# Mutations at the interface of an antibody Fv with a LytT family response regulator

The surface covered by the binder is a patch of strands and connecting loops on a two-component system LytT family response regulator from Arcicella. It is largely polar, with a few exposed hydrophobic side chains. All structures here are generated by a model, and all effects on binding are predicted from those structures, not measured.

Target sequence: MKTYNPKGNKALLILNHKTSKKVLVDAVVLLEGDVNYTIFHLENGKQNLVAHSLKFYEPFLETHGFLRVHRSYMINPNHVEALDKQQFKVTMKNGREATVSRRNKKVFKRLS

Starting Fv: VH: DVQLQESGPGLVKPSQSLSLTCSVTGYSISSPGLWNWIRQFPGNKLEWMGYIGSTGYTKYNPSLKNRVSITRDTSKNQFFLKLNSVTAEDTARYYCTRTDNDIFYWGQGTLVTVSA VL: DIVMTQSQKFMSTSVGDRVSITCKASQNILNDLAWYQQKPGQSPKLLIYSAAYRHTGVPDRFTGSGSGTDFTLTINNMKSEDLADYFCQQNQNFPFTFGAGTKLELK

The two are predicted to dock like this:
């Protein structure tokens, strides 16, 4: 995993070293994925597919306040629109939803 | 291959609402992507008006948010533009587009003239 | 809003020339910039995405360069069929915004 924090700029995450595809960490709304890949959903509507698991990105993103809510989802709390504790869902400001697993139900307290 | 076709009235009177339809073939509007409306004024200036996403979520240009709404009918594979309280300054060629990250797919555009 | 500035509204050129069209963003947009060609009576046609990548079917005489705030579309070996308007567009942040365009004219 390659990252850098240019002087005077917000943190960047490099998703493809061949093309130097970069995303602003603060612009990431949520991550969706499994053991083979991750999709970064950005606030500008872009989706970036990478061939690494959520587990690969999790340690770095947790240092930036991201929360693992499901085996298939990590969310950025700064982009949360609404919580539905009864349905175990979080609605993000881009309109996408993430399921909160029962194991991760304590995240609702952290988001409140 | 995705194809987008705009349709609707070419002439609208001031103070009325402009309503347009985008008919999409070759790709489902429920599949990933953003479904946008973009207009081009006389003199070629382009303005992004807003989108409806694959989940039905919308986002609008702040300069238009009070007048614009974008909706869809997934059963017909169509999405729609409504622009309220039009004036002559809304005369433009209106395009529907699909955004796939960095790539926009454009319809042919339809001219809408606002005149009394 | 991110303002996209194309400082030259018109450029006169000749067949065979190398033409450079510039676009400046009012803030850092990384490489989230597209170039479009538009001919009279047609919808915009994507040439370059992500600042430097040619869209399918675009001749290799079109190249894009730059990142951050300063971007350039270069046409090598200008052809008469390249007579068109050229727009830059940022897709880093909403609202998506376009430059005012640069019209290429043949002498």
């Amino acid at each position: 995993m390659k990252t850098y924090n240019p002087k005077g700029n917000k943190a960047l995450l490099i998703l493809n070293h061949k093309t130097s595809k970069k995303v602003l960490v603060d612009a990431v709304v949520l991550l969706e994925g499994d053991v083979n890949y991750t999709i970064f959903h950005l606030e500008n509507g872009k989706q970036n597919l990478v061939a690494h698991s959520l587990k690969f990105y999790e340690p770095f993103l947790e240092t930036h306040g991201f929360l693992r809510v499901h085996r298939s989802y990590m969310i950025n709390p700064n982009h949360v629109e609404a919580l539905d504790k009864q349905q175990f869902k979080v609605t993000m400001k881009n309109g996408r939803e993430a399921t909160v697993s029962r194991r991760n139900k304590k995240v609702f307290k952290r988001l409140s | 291959d995705v194809q987008l076709q705009e349709s609707g009235p070419g002439l609208v009177k001031p103070s009325q609402s402009l309503s347009l339809t985008c008919s999409v073939t070759g790709y489902s509007i429920s599949s990933p992507g953003l479904w946008n409306w973009i207009r081009q004024f006389p003199g070629n200036k382009l303005e992004w008006m807003g989108y409806i996403g694959s989940t039905g979520y919308t986002k609008y240009n702040p300069s238009l948010k009070n007048r614009v709404s974008i909706t869809r009918d997934t059963s017909k594979n169509q999405f729609f533009l409504k622009l309220n309280s039009v004036t002559a300054e809304d005369t433009a060629r209106y395009y529907c587009t699909r955004t796939d990250n960095d790539i926009f797919y454009w319809g042919q555009g339809t001219l809408v003239t606002v005149s009394a | 809003d991110i303002v996209m500035t194309q400082s030259q509204k018109f450029m006169s050129t000749s067949v065979g020339d190398r033409v450079s069209i510039t676009c400046k963003a009012s803030q850092n947009i990384l490489n989230d910039l597209a170039w479009y060609q538009q001919k009279p009576g047609q919808s915009p046609k994507l040439l370059i995405y992500s600042a430097a990548y040619r869209h399918t079917g675009v001749p290799d005489r079109f190249t894009g360069s730059g990142s951050g705030t300063d971007f350039t579309l270069t046409i090598n070996n200008m052809k008469s069929e390249d007579l068109a308007d050229y727009f830059c567009q940022q897709n880093q942040n909403f609202p998506f915004t376009f430059g005012a365009g640069t019209k290429l004219e043949l002498k």

Numbering is sequential along each chain and follows no antibody scheme. Binder residues are marked VH or VL, and unmarked residues belong to the target.

At the start, VH Asp102 and VL Asp32 form salt bridges with Lys21 and Lys46, CDR-L3 lies against Asn44, and VH Tyr57 rests on the stretch from Lys93 to Gly95. Each round mutates the incumbent, the best design so far, and is judged against it.

## Round 1: VL N93L

VL N93L, in CDR-L3, is predicted to strengthen binding. The asparagine only grazes Asn44, and the leucine is just as lightly engaged with Glu43, so the contacts do not explain the gain. The mutant becomes the incumbent.

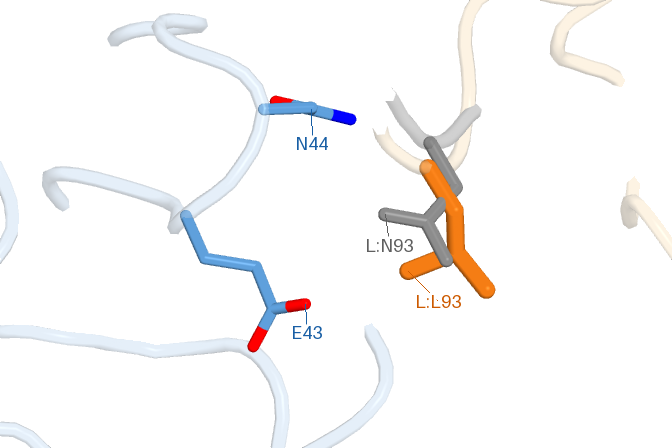
VL N93L beside Glu43 and Asn44, with the old side chain in gray, the new one in orange and target residues in blue. Throughout, dashed lines are the polar contacts of just the one model drawn; the discussion ignores those that don't recur across predictions.

## Round 2: VH G53T and VL Q92L

Together, VH G53T and VL Q92L give a predicted gain. In CDR-H2, VH Thr53 rests against Asn94, where glycine made no lasting contact. VL Leu92 exchanges a backbone hydrogen bond to Asn44 for hydrophobic contact with Leu24.

The Fv also shifts. VH Leu34 meets Asn44, VH Thr55 meets Thr91, and VH Ser54 hydrogen-bonds to the Gly95 backbone, while VH Tyr57 leaves Asn94 and Gly95 and loses its bond to the Lys93 backbone. Better packing may account for the result, although neither mutation can be credited alone. Both are kept.

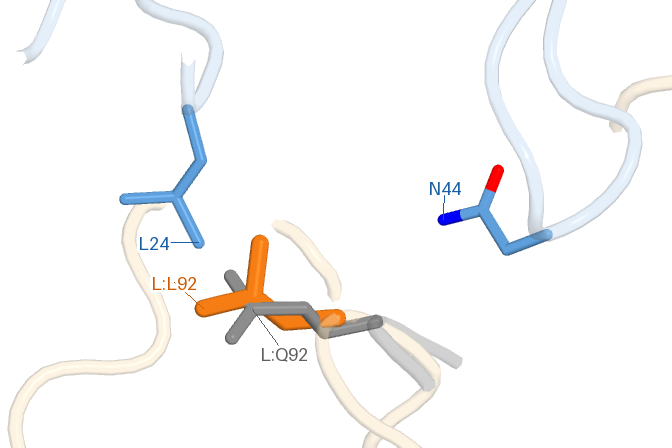
VL Q92L with target Leu24 and Asn44.

## Round 3: VH K59R, VL N31D and VL N91D

The combination of VH K59R, VL N31D and VL N91D is predicted to stabilize the complex. VH Arg59 in CDR-H2 pairs with Glu43, and VL Asp31 in CDR-L1 with Lys21, both from positions that were not steadily engaged. VL Asp91 turns a hydrogen bond to Lys46 into a salt bridge and retains the backbone bond to Asn44.

Each new side chain faces an opposite charge, which suggests an electrostatic gain, but the individual shares are unresolved here. All three pass into the incumbent.

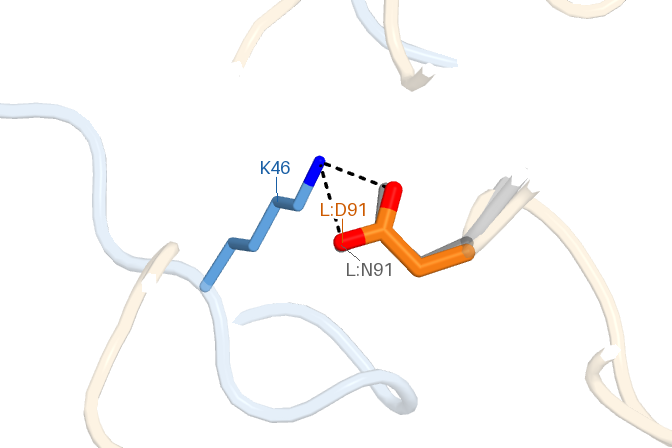
VL N91D with target Lys46.

## Round 4: VH L34S and VL D32E

With VH L34S and VL D32E, the Fv is expected to be a much weaker binder. In the incumbent, VH Leu34 of CDR-H1 covers Asn44 and Gly45, and VL Asp32 of CDR-L1 pairs with Lys46. The variant cannot be placed reliably on the target, so its contacts are unknown. Serine may leave too little bulk, or the longer glutamate may misplace the charge. Neither is retained.

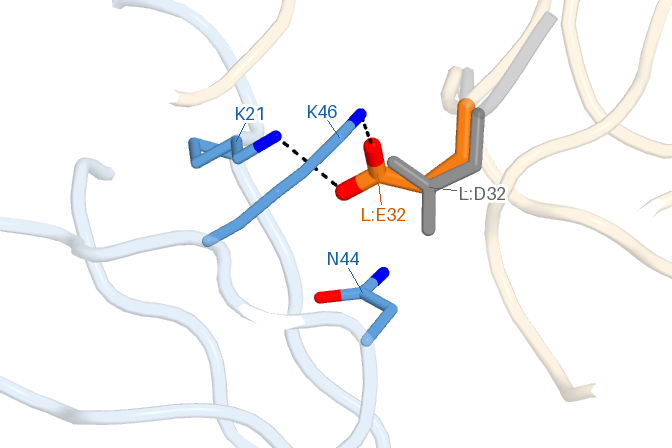
VL D32E near target Lys21, Asn44 and Lys46.

## Round 5: VL D91A

VL D91A brings a large predicted loss. Alanine removes the carboxylate that pairs with Lys46, at a CDR-L3 position whose backbone also bonds to Asn44. No dependable binding mode emerges for the mutant, which suggests that this side chain helps anchor the Fv. The aspartate stays.

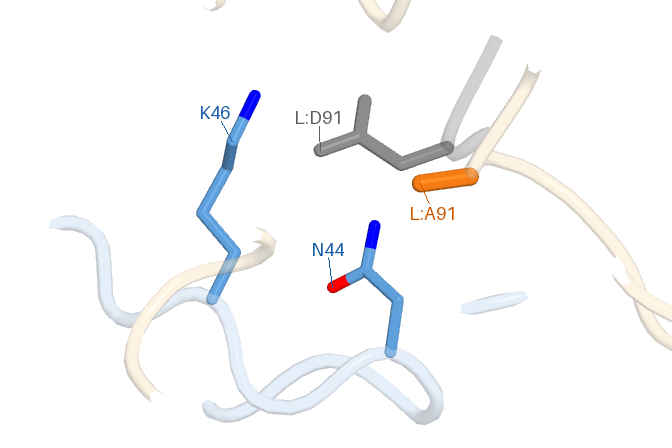
VL D91A with target Asn44 and Lys46.

## Round 6: VH Y51L, VH T55N and VL L30K

Introducing VH Y51L, VH T55N and VL L30K is predicted to destabilize the complex severely. Beforehand, VH Tyr51 skims Glu43 and Lys93, VH Thr55 hydrogen-bonds to Glu81 and lies against Thr91 and Gly95, and VL Leu30 contacts Leu12.

The variant's position on the target is too uncertain to interpret. Lysine is a poor partner for a leucine, and asparagine lacks the compact branch of threonine, but any of the mutations could be responsible. The incumbent stands.

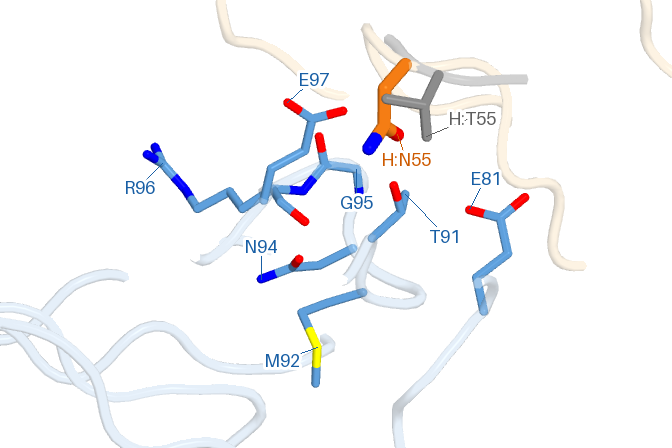
VH T55N, with the variant laid onto the earlier design's pose, near target Glu81, Thr91 and Gly95.

## Round 7: VL F94P

VL F94P is predicted to weaken binding greatly. The phenylalanine in CDR-L3 spans Glu43 and Asn44, whereas proline reaches only Glu43. VL Leu30 picks up Val23, but VH Pro32 leaves Arg96, and the hydrogen bonds from VH Ser54 to Gly95 and VH Thr55 to Glu81 disappear. Losing the ring or constraining the loop may disturb how both chains sit. The mutation is discarded.

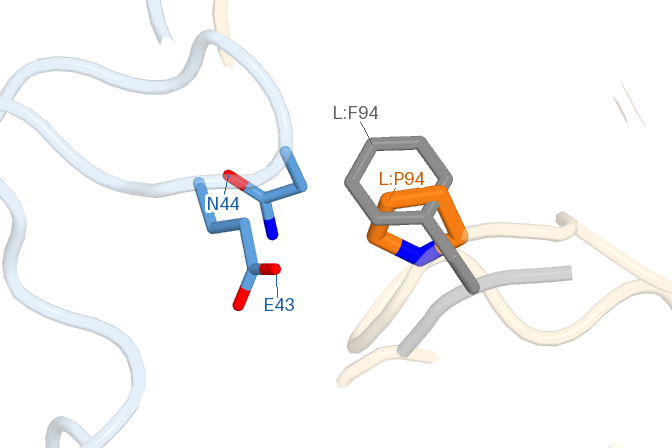
VL F94P beside target Glu43 and Asn44.

## Round 8: VL D91Y

For VL D91Y, the result is a predicted loss. Tyrosine preserves the backbone bond to Asn44, and VL Asp32 gains a hydrogen bond to that residue, but the salt bridge from VL position 91 to Lys46 is gone. As with alanine, the missing charge is a likely cause. The milder penalty may mean that tyrosine fills space that alanine leaves empty. VL Asp91 remains.

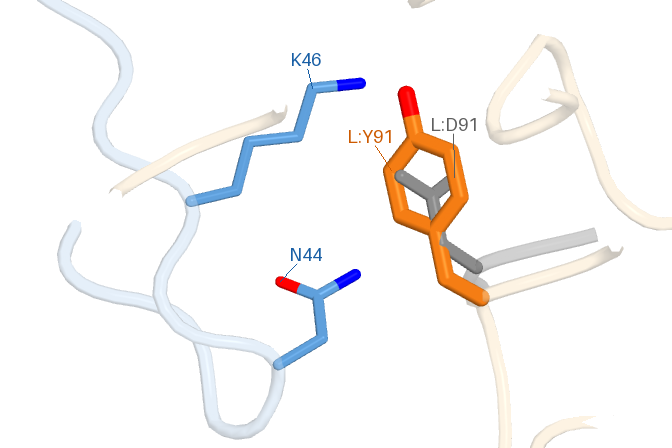
VL D91Y with target Asn44 and Lys46.

## Round 9: VL D32S

The VL D32S mutant is expected to be a far weaker binder. Serine cannot reproduce the aspartate's salt bridge to Lys46, and the Fv has no well-defined placement. Because serine is both shorter and neutral, this round does not separate reach from charge. The incumbent is unchanged.

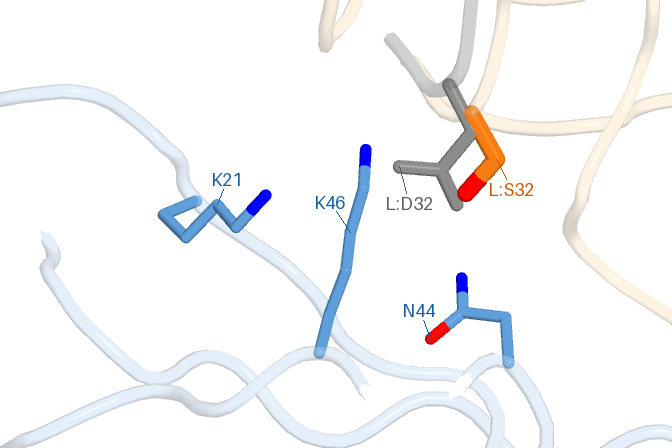
VL D32S near target Lys21, Asn44 and Lys46.

## Round 10: VH P32Y

VH P32Y, in CDR-H1, is predicted to destabilize the complex. Proline rests on Arg96, and tyrosine keeps that contact while adding Gly95, so the contacts alone do not account for the loss. Proline may help hold the loop in shape, and it is retained.

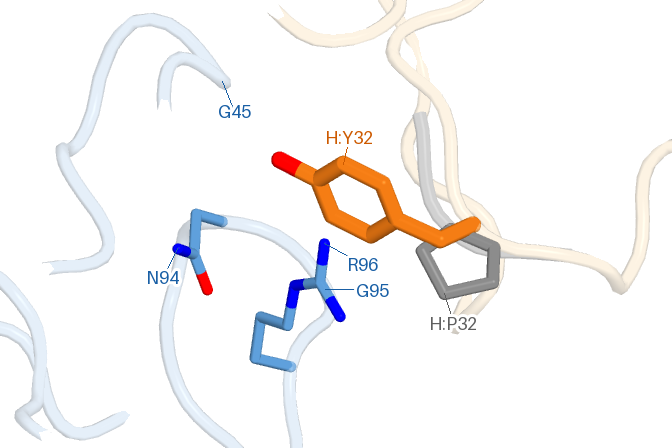
VH P32Y with target Asn94, Gly95 and Arg96.

## Round 11: VH S54N

A predicted gain follows from VH S54N in CDR-H2. Both side chains hydrogen-bond to the Gly95 backbone, but asparagine also lies against that residue. Glycine leaves its main chain accessible, and the larger amide probably covers it better while staying polar. This variant takes over as the incumbent.

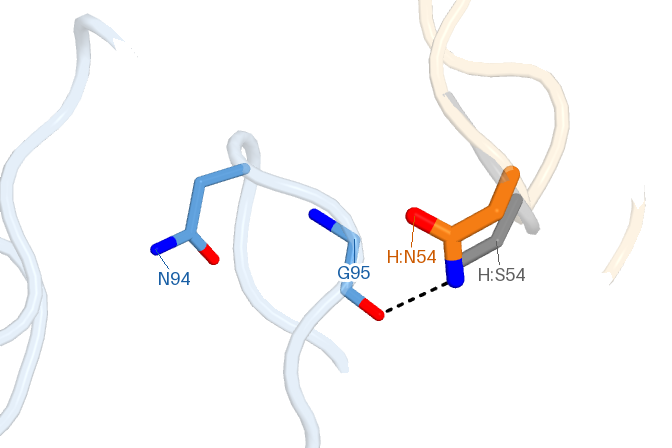
VH S54N beside target Asn94 and Gly95.

## Round 12: VL F94P

On the updated incumbent, VL F94P is predicted to weaken binding. The phenylalanine's packing against Glu43 dwindles to a glancing contact, and VL Leu92 comes away from Leu24. The penalty is smaller than in round 7, but in both backgrounds proline appears to disrupt contacts beyond its own. It is again set aside.

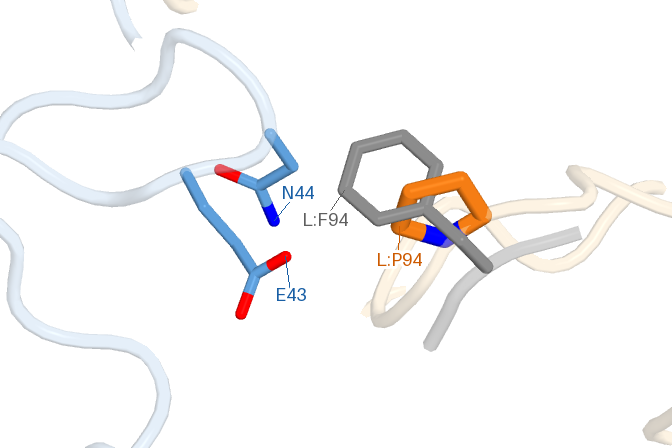
VL F94P with target Glu43 and Asn44.

## Round 13: VH T53L

VH T53L produces a large predicted loss. Threonine sits against Asn94, whereas leucine only brushes Gly45, Asn94 and Arg96, and the Fv moves. VH Tyr51 and VH Tyr57 gain hydrogen bonds to the backbones of Asn44 and Lys93, respectively, and the latter tyrosine also meets Asn94. However, VH Leu34 loses Asn44 and VH Asn54 loses its hold on Gly95. Leucine seems too large for the incumbent's arrangement, and threonine is kept.

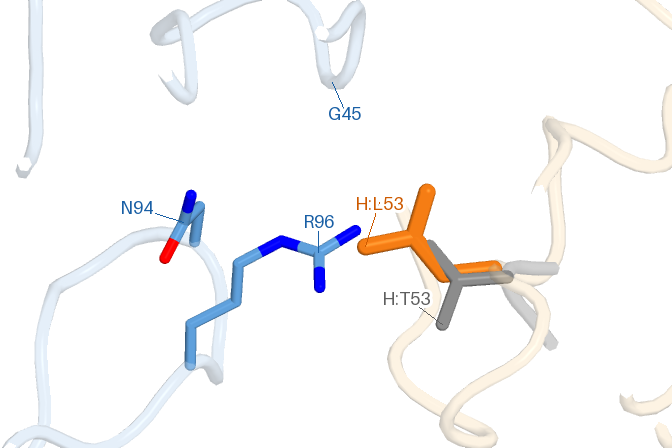
VH T53L, with the old binder laid onto the new pose, near target Gly45, Asn94 and Arg96.

## Round 14: VH L34F and VH T99Q

Pairing VH L34F with VH T99Q is predicted to strengthen binding. Where leucine contacts only Asn44, VH Phe34 extends over Asn44, Gly45 and Asn94, bridging neighboring target loops. In CDR-H3, VH Gln99 hydrogen-bonds to the backbone of Asn44, a residue the shorter threonine scarcely reaches.

Nearby, VH Asn101 gives up a main-chain bond to Gly45, but it and VH Asp102 close against Lys46, the aspartate forming a salt bridge. The added reach of either new side chain could explain the gain. Both are carried forward.

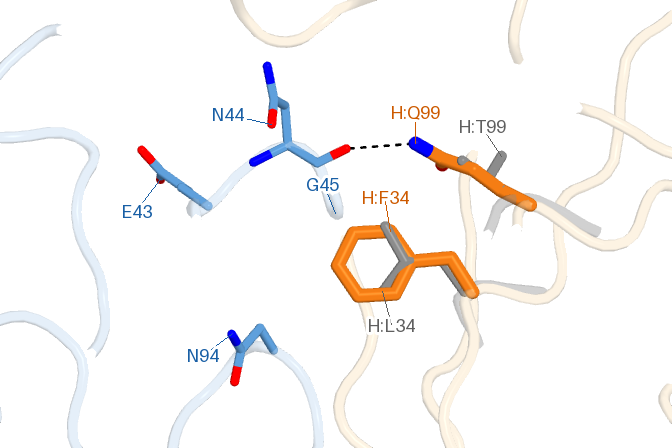
VH L34F and VH T99Q with target Glu43, Asn44, Gly45 and Asn94.

## Round 15: VH R59K

The reversion VH R59K leaves predicted binding about the same. Lysine pairs with Glu43 as arginine does, although VH Phe34 loses contact with Asn44 and VL Phe94 with Glu43. Either positive side chain appears adequate in this background. The incumbent keeps arginine.

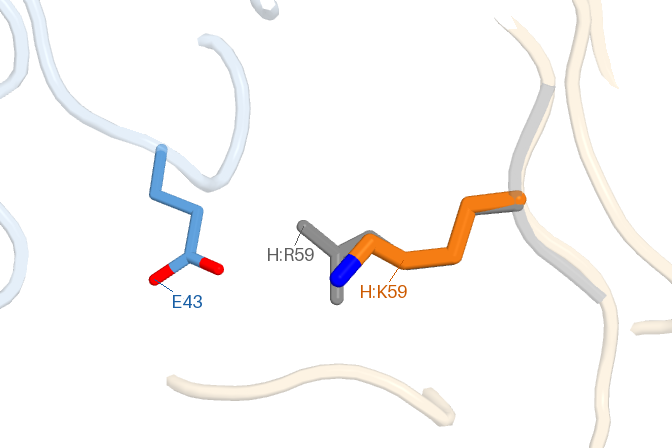
VH R59K with target Glu43.

## Round 16: VL D32N

VL D32N is predicted to be roughly neutral. Salt bridges to Lys21 and Lys46 give way to a hydrogen bond to Lys46. Packing is also lost between VH Phe34 and Asn44, VH Asn101 and Lys46, and VL Phe94 and Glu43.

Set beside the serine result from an earlier background, this suggests that aspartate-like size and hydrogen bonding matter more than charge, perhaps because other aspartates already serve these lysines. The incumbent retains VL Asp32.

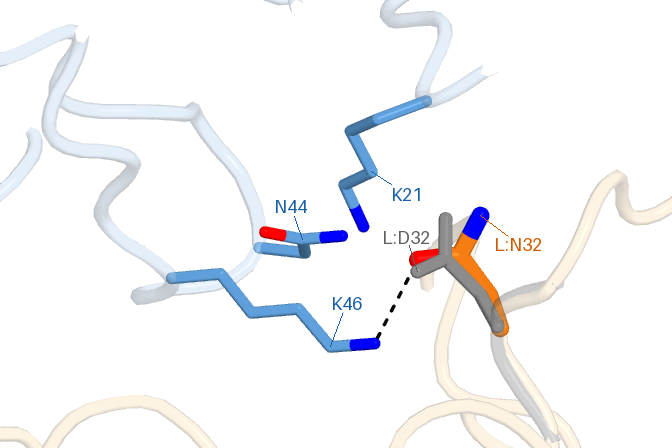
VL D32N near target Lys21, Asn44 and Lys46.

## Round 17: VH Y57N, VL D91N and VL L92E

An Fv carrying VH Y57N, VL D91N and VL L92E is expected to be a much weaker binder. VH Asn57 maintains the tyrosine's contacts with Glu81 and Lys93 and adds a bond to the Lys93 backbone. Both VL positions keep their backbone bonds to Asn44, but VL Asn91 offers Lys46 only a hydrogen bond, and VL Glu92 loses Leu24. The VH Thr55 bond to Glu81 and the VL Asp32 bridge to Lys21 also break.

The lost charge pairing and hydrophobic contact are plausible causes, though neither is isolated. The variant is dropped.

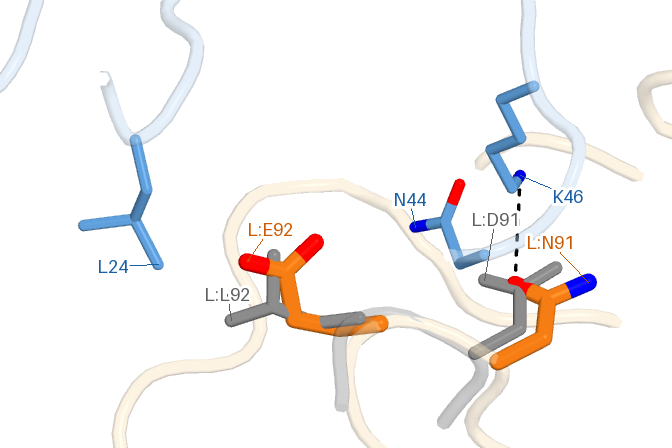
VL D91N and VL L92E with target Leu24, Asn44 and Lys46.

## The final design

The best design is the incumbent from round 14, which is expected to be a far stronger binder than the starting Fv and has a confidently modelled interface. It carries VH L34F, G53T, S54N, K59R and T99Q, together with VL N31D, N91D, Q92L and N93L.

Final Fv: VH: DVQLQESGPGLVKPSQSLSLTCSVTGYSISSPGFWNWIRQFPGNKLEWMGYITNTGYTRYNPSLKNRVSITRDTSKNQFFLKLNSVTAEDTARYYCTRQDNDIFYWGQGTLVTVSA VL: DIVMTQSQKFMSTSVGDRVSITCKASQNILDDLAWYQQKPGQSPKLLIYSAAYRHTGVPDRFTGSGSGTDFTLTINNMKSEDLADYFCQQDLLFPFTFGAGTKLELK

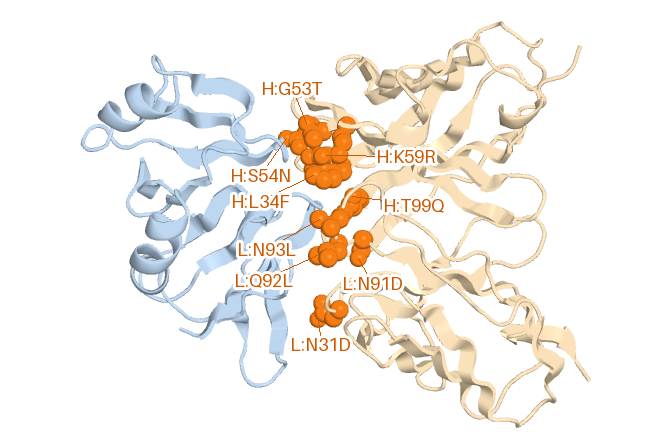
The final complex, with the target in pale blue, the binder in pale orange and side chains that differ from the start as orange spheres.

## What this target wants from a binder

The predictions favor acidic side chains around Lys21 and Lys46, supplied by VL Asp31, VL Asp32, VL Asp91 and VH Asp102. The case for charge is clearest at VL position 91, whereas VL position 32 accepts aspartate or asparagine. Opposite Glu43, VH position 59 takes arginine or lysine.

Around Asn44, the favored design places aromatic rings at VL position 94 and VH position 34, with VH Gln99 bonding to the backbone. Leucines at VL positions 30 and 92 meet Leu12 and Leu24. Of these, only VL Phe94 is tested alone. Around Asn94 and Gly95, the preference is for compact polar side chains, VH Thr53 and VH Asn54, flanked by VH Thr55 at Glu81 and VH Pro32 at Arg96.

The predictions argue against removing the charge at VL position 91, shortening VL position 32 to serine, putting proline at VL position 94, or placing leucine at VH position 53 or tyrosine at VH position 32. Extra bulk appears useful where it reaches uncovered target surface without disturbing loop shape or the main anchors.